Engineer: The target is sulfurtransferase complex subunit TusB from Candidatus Lokiarchaeota: MQEKKKIVYLYGFSHTNDAKFDILFEIIQEHSQLNIDMIIIFLHDGVIGTSKRTLTTEKLRNLLNLPISVYALIPDIKARGMDPKTLNDKVKGIGYDQLVDVLVESEKIVSWM

The starting antibody Fv, numbered sequentially along each chain, is: VH: QVQLVQSGGGLVKPGGSLRLSCAASGFTFSRSRMSWIRQAPGKGLEWVSDITAIRGTTEYADFVKGRLTISRDNVKNSMYLHMNSLRVEDTAVYYCARRLQGYFVWGQGTLVTVSA VL: EIVMTQSPGTLSLSPGETATLSCRASQMDDASFIAWYQQRRGQAPRLLIYGDSLRATDTPDRFRGSGSGTDFILTISRLEPEDFAVYYCQYSNDGISTFGQGTKLEIK

The two are predicted to dock like this:
Amino acid sequence: MQEKKKIVYLYGFSHTNDAKFDILFEIIQEHSQLNIDMIIIFLHDGVIGTSKRTLTTEKLRNLLNLPISVYALIPDIKARGMDPKTLNDKVKGIGYDQLVDVLVESEKIVSWM
Amino acid sequence: QVQLVQSGGGLVKPGGSLRLSCAASGFTFSRSRMSWIRQAPGKGLEWVSDITAIRGTTEYADFVKGRLTISRDNVKNSMYLHMNSLRVEDTAVYYCARRLQGYFVWGQGTLVTVSA
Amino acid sequence: EIVMTQSPGTLSLSPGETATLSCRASQMDDASFIAWYQQRRGQAPRLLIYGDSLRATDTPDRFRGSGSGTDFILTISRLEPEDFAVYYCQYSNDGISTFGQGTKLEIK
């Protein structure tokens, strides 16, 4: 089996009322029709809104229903006083070493920070 | 097509040495974290060692005690397990594996038998 | 030290039945992942479930991973003859990886 190309999106902006998130969703939705393995990593302020304790926006919910891998950087969660145990069930927390592994394996890294 | 083709196993006496080889194809080896896992006959799976892609940082299970050394050659797309001071309890099938986020993709396995 | 405990050790069932295999971690770090593997006699392990509950590309939908906290379950519905094998769960974090001792699923 030939391995799919991996593209990683780093997203560091808040999810609520953010036109950048709408553009990201359209790009990912279009690429999900291709033979590309899409990965999203929420970091910086992008970790805000990934908790079950906050109301999950419709935009985030739609993104999480796509066949993609979604991560959030645990150090950034903790730095904002959030509890990683409250992450949305479809968002997986990762540490710095795991982040490096994902970035190193990726064909392309696109930063929205 | 992703492949991990292993070689270099065999029979060796206690205290002896072997080098296991794993040739990779179908993915970008130089960007992949790689591992060795072993399975003694009739027993479960046991992680042995890891090596990261770019820095080549290595990790070992406690039982290794400096006797086994993982290495990689990104030009040849190959990974190695250098085995020294082998003991009878090191008898196992040794699997080369690509380590991804929380899981492994496995080679076919290479039998190492350590017997007097 | 993370210890993964699988139960039962052996599970005897007939084709068409549903198997429930359990795996317990002694602790779970924030950046921990659970995977499940099938190993047929004489073969290398095959990935079934990763990221706690995601099916690998070639995994039939009758295989389902679930769980929370330290307790994880692999459910195999409508057992096929080829499903009778040994199953391993695996814990992974940034540094370590460790396996459960396995559950043998055998035909009754």

Analyst: Nothing here is measured in a lab; the structures and the effect of each change are computed predictions.

Engineer: Is there any binding penalty from the heavy-chain change H:R99Q?

Analyst: Yes, a predicted penalty, so the starting design stays as the reference. H:Arg99 in CDR-H3 only grazes the target's Glu105. Losing a positive charge near that acid may matter, but H:Gln99 cannot be placed reliably, so the cause is uncertain.

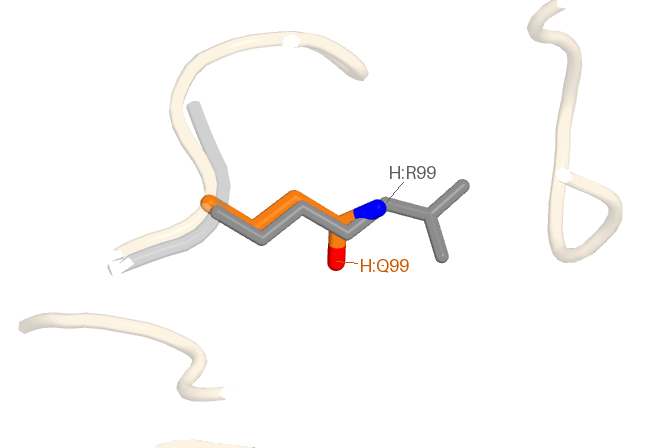
H:R99Q, with the old side chain gray and the new one orange; target residues, otherwise blue, are too distant to draw. Here and below, any dashes link polar atoms that lie close in one sampled model; the discussion ignores those that don't recur across predictions.

Engineer: Is binding preserved in the H:Q101V design?

Analyst: Preserved and improved, by prediction, and this becomes the reference. In CDR-H3, H:Gln101 hydrogen-bonds to the target's Gln98 backbone and rests against Val102. Valine instead packs against Gln98, while H:Ser32 gains a hydrogen bond to Glu105. A compact nonpolar side chain may fit this spot better.

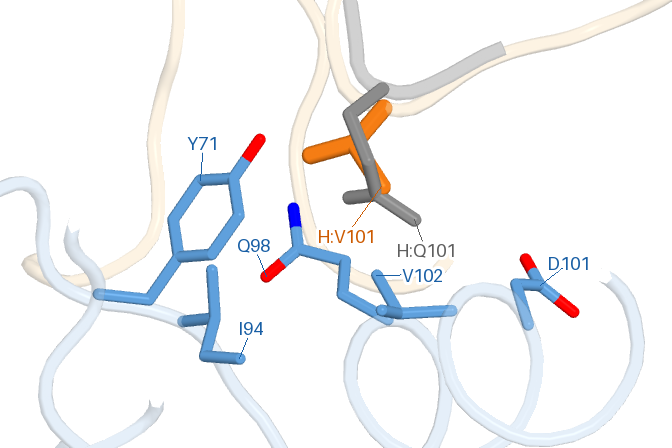
H:Q101V with target Tyr71, Ile94, Gln98, Asp101 and Val102.

Engineer: If the reference acquires H:R98N, which way does binding move?

Analyst: Downward, the prediction says. H:Arg98 in CDR-H3 forms salt bridges with target Glu3 and Glu105, despite lying near Lys6. The shorter, neutral asparagine scarcely reaches Glu105, and the H:Ser32 hydrogen bond goes too. New packing elsewhere apparently cannot repay those losses.

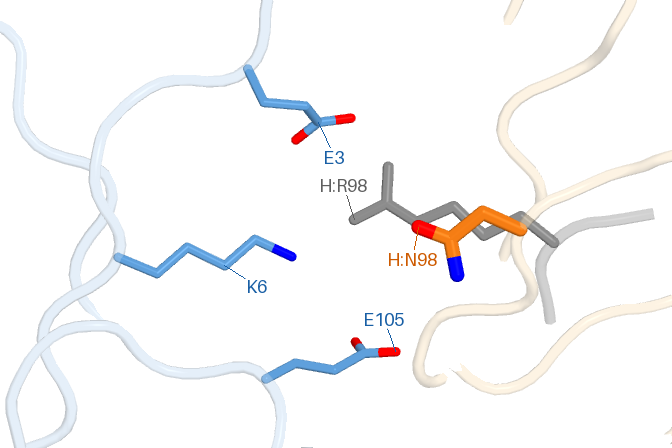
H:R98N with target Glu3, Lys6 and Glu105.

Engineer: Would you expect the light-chain change L:D94Q to help engage the target?

Analyst: Yes, it is predicted to help, and it joins the reference. L:Asp94 in CDR-L3 puts a negative charge beside target Asp97. Glutamine keeps the packing against Gly95, Asp97 and Gln98 and the hydrogen bonds to the Tyr96 and Asp97 backbone, though not the one to Gln98. L:Asp52 also gains packing against Lys92. Relief of charge repulsion is the likely benefit.

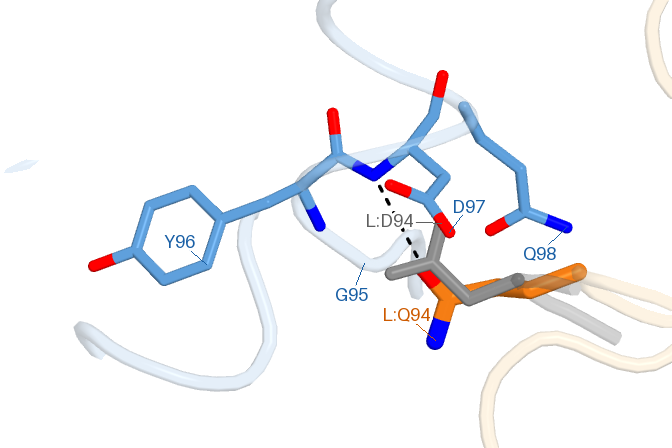
L:D94Q with target Gly95, Tyr96, Asp97 and Gln98.

Engineer: Pick the word for binding with L:N93Y: stronger or weaker?

Analyst: Weaker, as modelled. L:Asn93 in CDR-L3 just brushes target Gln98, whereas tyrosine lies against Ile74. Other contacts appear, including a salt bridge from H:Arg33 to Asp97, but L:Asp30 loses its bridge to Lys85, L:Ala31 leaves Ile94 and H:Val101 leaves Gln98. The bulky ring seems to unsettle its surroundings.

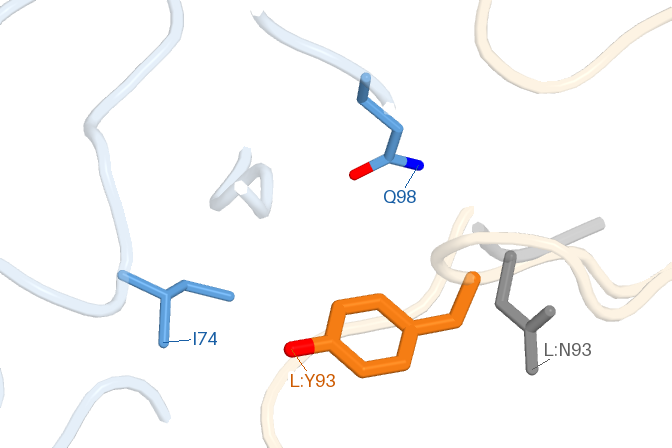
L:N93Y with target Ile74 and Gln98.

Engineer: Does L:T57W carry a binding penalty?

Analyst: None is predicted, and no bonus either, so it is not kept. L:Thr57 in CDR-L2 sits at the fringe, skimming target Lys4. Tryptophan finds no lasting contact, so its large surface seems to go unused.

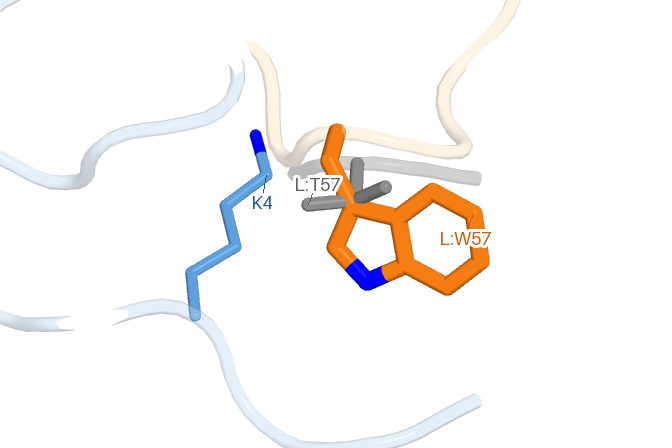
L:T57W with target Lys4.

Engineer: Does the L:D30Y design preserve binding?

Analyst: No, predicted binding is reduced. L:Asp30 in CDR-L1 packs against target Ile74 and Pro84 and forms salt bridges with Lys78 and Lys85. Tyrosine keeps that packing and leans on Lys85, but loses both bridges, and contacts from H:Arg31, H:Val101 and L:Ala31 also drop away. These lysines appear to favor an acidic partner.

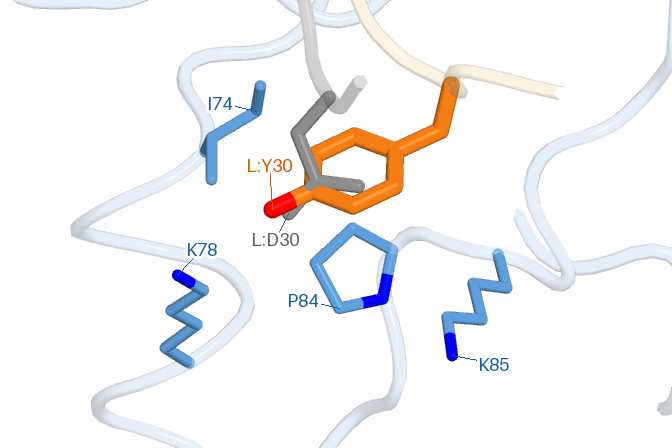
L:D30Y with target Ile74, Lys78, Pro84 and Lys85.

Engineer: Suppose the reference takes on H:L100F. Where does binding go?

Analyst: Upward, by prediction, making this the new reference. H:Leu100 in CDR-H3 hardly reaches target Lys6 and Glu105. Phenylalanine packs against both, and against Ile39 and Val102. The ring probably fills a partly hydrophobic hollow that leucine leaves open, outweighing the loss of the hydrogen bond from H:Ser32 to Glu105.

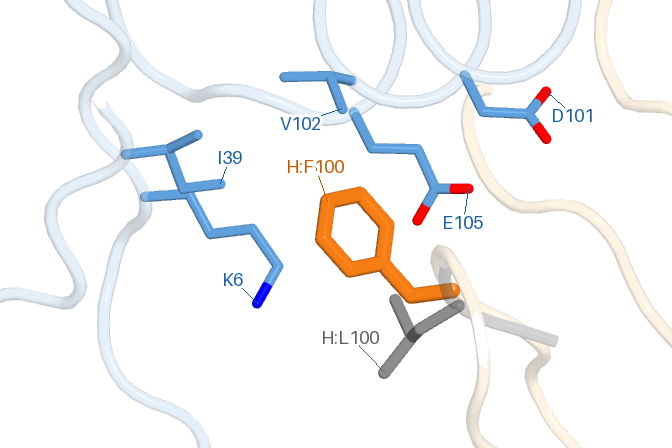
H:L100F with target Lys6, Ile39, Asp101, Val102 and Glu105.

Engineer: Should L:S92D help the binder engage?

Analyst: No, modelled engagement seems unaffected, and serine stays. Neither L:Ser92 in CDR-L3 nor the aspartate holds a contact with the target, so the added charge presumably has little to act on.

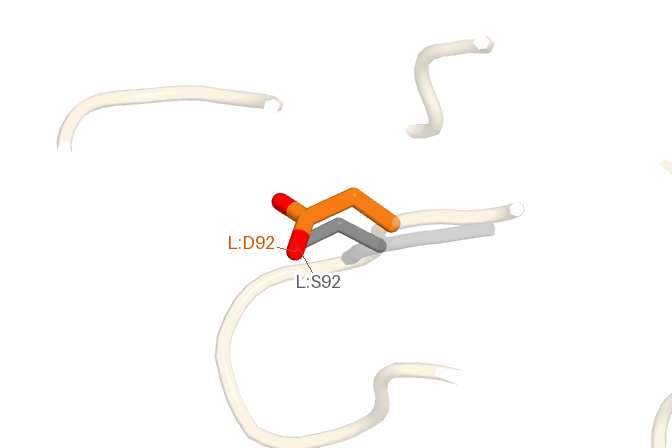
L:S92D, with no target residue near enough to draw.

Engineer: Stronger or weaker with L:S32N?

Analyst: Neither; computed binding is about equal, and the reference stands. This CDR-L1 position hydrogen-bonds to target Lys92 through its own backbone, which either residue can do. Elsewhere, gains and losses may cancel: H:Val101 and L:Met28 gain packing, while L:Ala31 and L:Gln94 lose contacts and L:Asp30 nears the like-charged target Asp83.

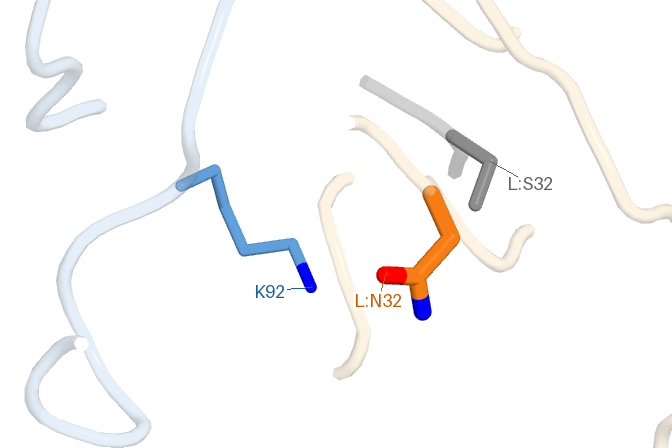
L:S32N with target Lys92.

Engineer: Any cost to binding from H:G26I?

Analyst: No predicted cost and no gain, so glycine stays. H:Gly26 in CDR-H1 has no stable target contact, and isoleucine only grazes Met1 and Glu3. The backbone hydrogen bond between H:Val2 and target Met1 disappears, with little apparent net effect.

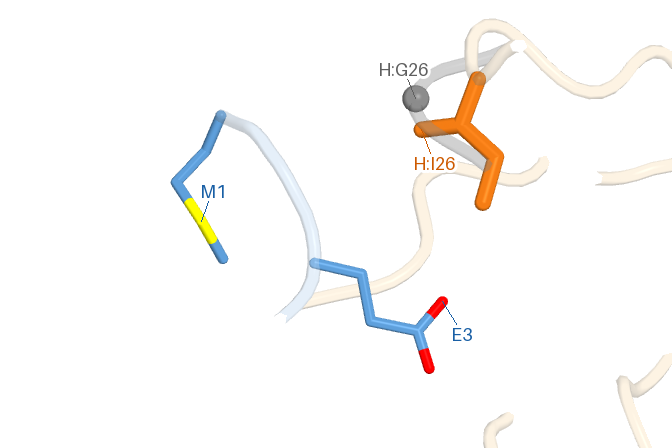
H:G26I with target Met1 and Glu3.

Engineer: Does binding hold up in the H:R31Y design?

Analyst: No, it is predicted to fall. H:Arg31 in CDR-H1 packs against target Val104, and so does tyrosine, so the contacts do not explain the result. Arginine's charge might suit this acidic stretch of the target, but that is conjecture.

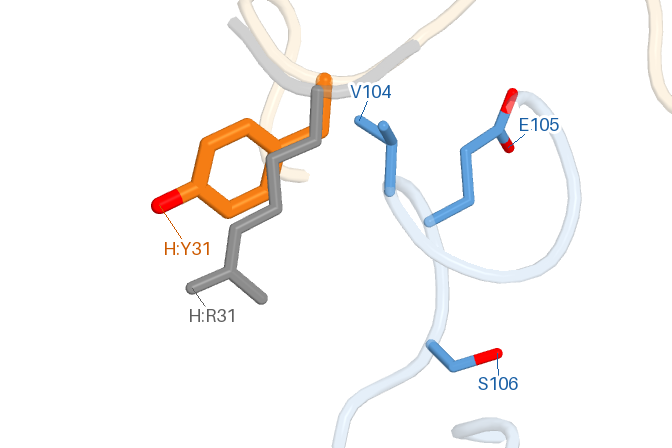
H:R31Y with target Val104, Glu105 and Ser106.

Engineer: If L:A31P enters the reference, which direction does binding take?

Analyst: Downward, as computed. L:Ala31 in CDR-L1 sits against target Ile94 and hydrogen-bonds through its backbone to Gln98. Proline does neither and merely brushes Gly93. Its rigid ring and missing amide hydrogen may disturb the loop. L:Asp30 also loses its Lys85 bridge and L:Gln94 its Asp97 hydrogen bond, although H:Arg33 gains a bridge to Asp97.

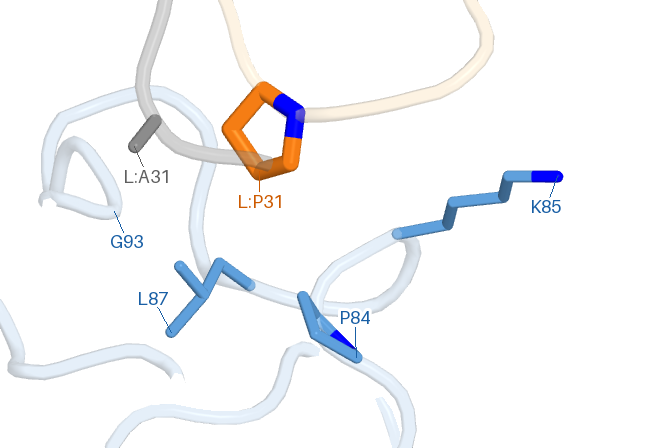
L:A31P, with the old binder laid onto the new pose, and target Pro84, Lys85, Leu87 and Gly93.

Engineer: Would you expect H:R33Y to aid engagement?

Analyst: No, it is predicted to hinder it severely. H:Arg33 in CDR-H1 forms a salt bridge with target Asp101, and its backbone hydrogen-bonds to Glu105. The tyrosine design has no trustworthy modelled arrangement, so its contacts are unknown. Plausibly, that salt bridge is an anchor a neutral ring cannot replace.

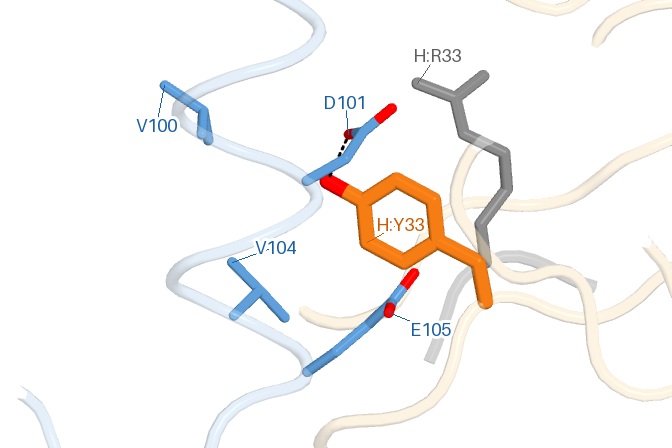
H:R33Y with target Val100, Asp101, Val104 and Glu105.

Engineer: Which word fits binding with H:R98F, stronger or weaker?

Analyst: Weaker, in the prediction. Phenylalanine keeps the packing that H:Arg98 makes against target Glu3, but gives up the salt bridges to Glu3 and Glu105, while H:Ser32 regains its hydrogen bond. Since both a small polar residue and a large aromatic one fall short here, positive charge is probably what counts.

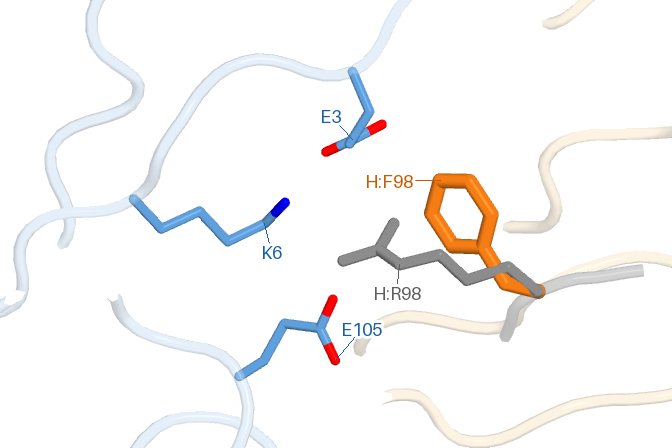
H:R98F with target Glu3, Lys6 and Glu105.

Engineer: Is there a binding penalty for H:F100G?

Analyst: Yes, a penalty is predicted. Glycine loses all the packing of H:Phe100 against target Lys6, Ile39, Val102 and Glu105. H:Val101 picks up Val102, but H:Val2 loses its backbone bond to Met1. Together with the leucine comparison, this suggests the site rewards being filled.

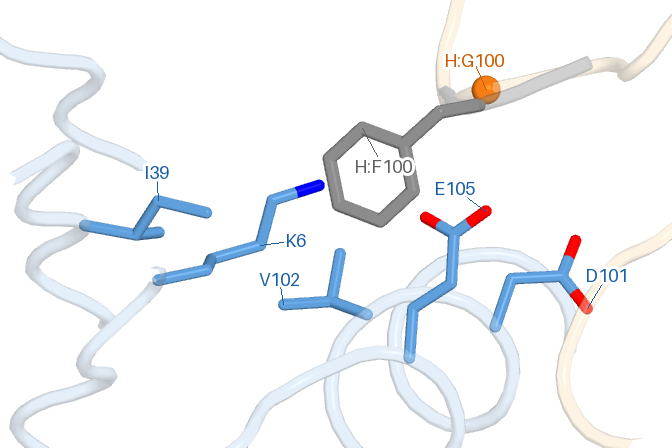
H:F100G with target Lys6, Ile39, Asp101, Val102 and Glu105.

Engineer: Is binding maintained with L:A56L?

Analyst: No, modelled binding is reduced. L:Ala56 in CDR-L2 lightly touches target Met1. Leucine packs against it, and L:Thr57 gains a hydrogen bond to Lys4. These added contacts leave the decline unexplained.

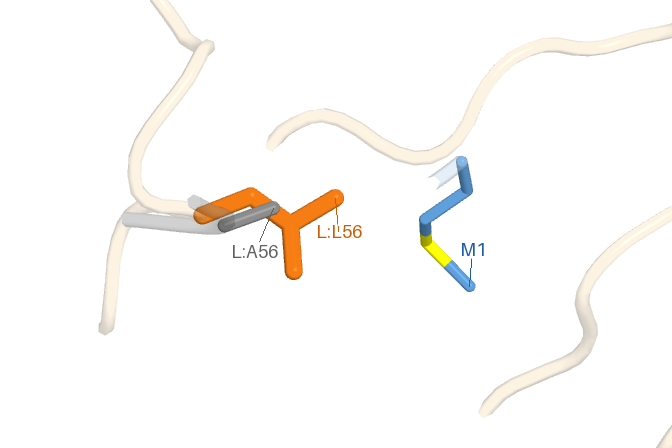
L:A56L with target Met1.

Engineer: Were the reference to acquire L:N93Q, how would binding move?

Analyst: Downward, by prediction. The faint contact of L:Asn93 with target Gln98 vanishes, and neighboring L:Gln94 loses its packing and hydrogen bond with Asp97, even as H:Arg33 gains a bridge there. Glutamine and tyrosine are both larger than asparagine and both cost nearby contacts, so size may be the constraint.

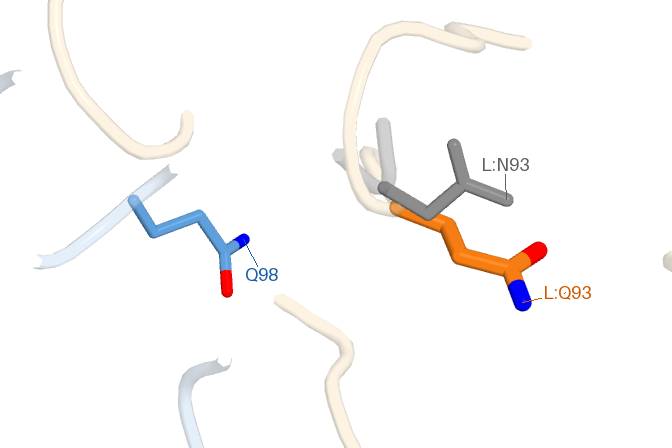
L:N93Q with target Gln98.

Engineer: Which design comes out best overall?

Analyst: The one carrying H:Q101V, L:D94Q and H:L100F. Its predicted binding is far better than the starting design's, and its interface is modelled with confidence. Its sequence is: VH: QVQLVQSGGGLVKPGGSLRLSCAASGFTFSRSRMSWIRQAPGKGLEWVSDITAIRGTTEYADFVKGRLTISRDNVKNSMYLHMNSLRVEDTAVYYCARRFVGYFVWGQGTLVTVSA VL: EIVMTQSPGTLSLSPGETATLSCRASQMDDASFIAWYQQRRGQAPRLLIYGDSLRATDTPDRFRGSGSGTDFILTISRLEPEDFAVYYCQYSNQGISTFGQGTKLEIK

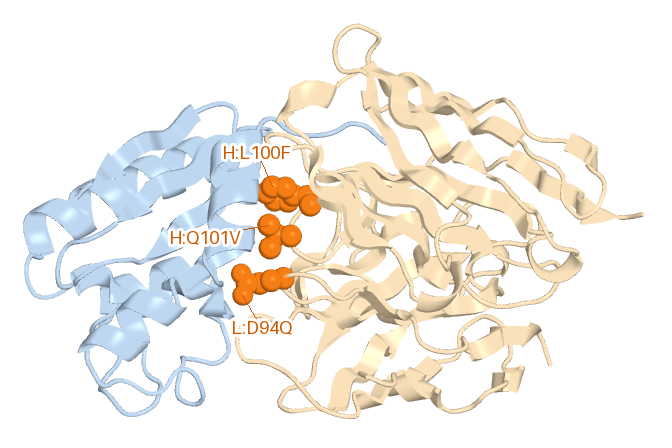
The whole final complex, with the target pale blue, the binder pale orange and side chains that differ from the start as orange spheres.

Engineer: What does this target want from a binder?

Analyst: The predictions favor matched charges: H:Arg33 against target Asp101 above all, H:Arg98 against Glu3 and Glu105, and L:Asp30 against Lys78 and Lys85. Beside target Asp97, they prefer neutral, hydrogen-bonding L:Gln94 to an acid.

For packing, they favor aromatic H:Phe100 against target Ile39 and Val102, compact H:Val101 next to it, and small L:Ala31 against Ile94. They also favor keeping H:Arg31, H:Arg99 and L:Ala56, for less clear reasons.

They argue against trading salt bridges for aromatic rings, putting proline in place of L:Ala31, or enlarging L:Asn93. Extra bulk or charge at the fringe brings no predicted gain; the one enlargement that pays places a ring against the target's hydrophobic side chains while leaving the salt bridges intact.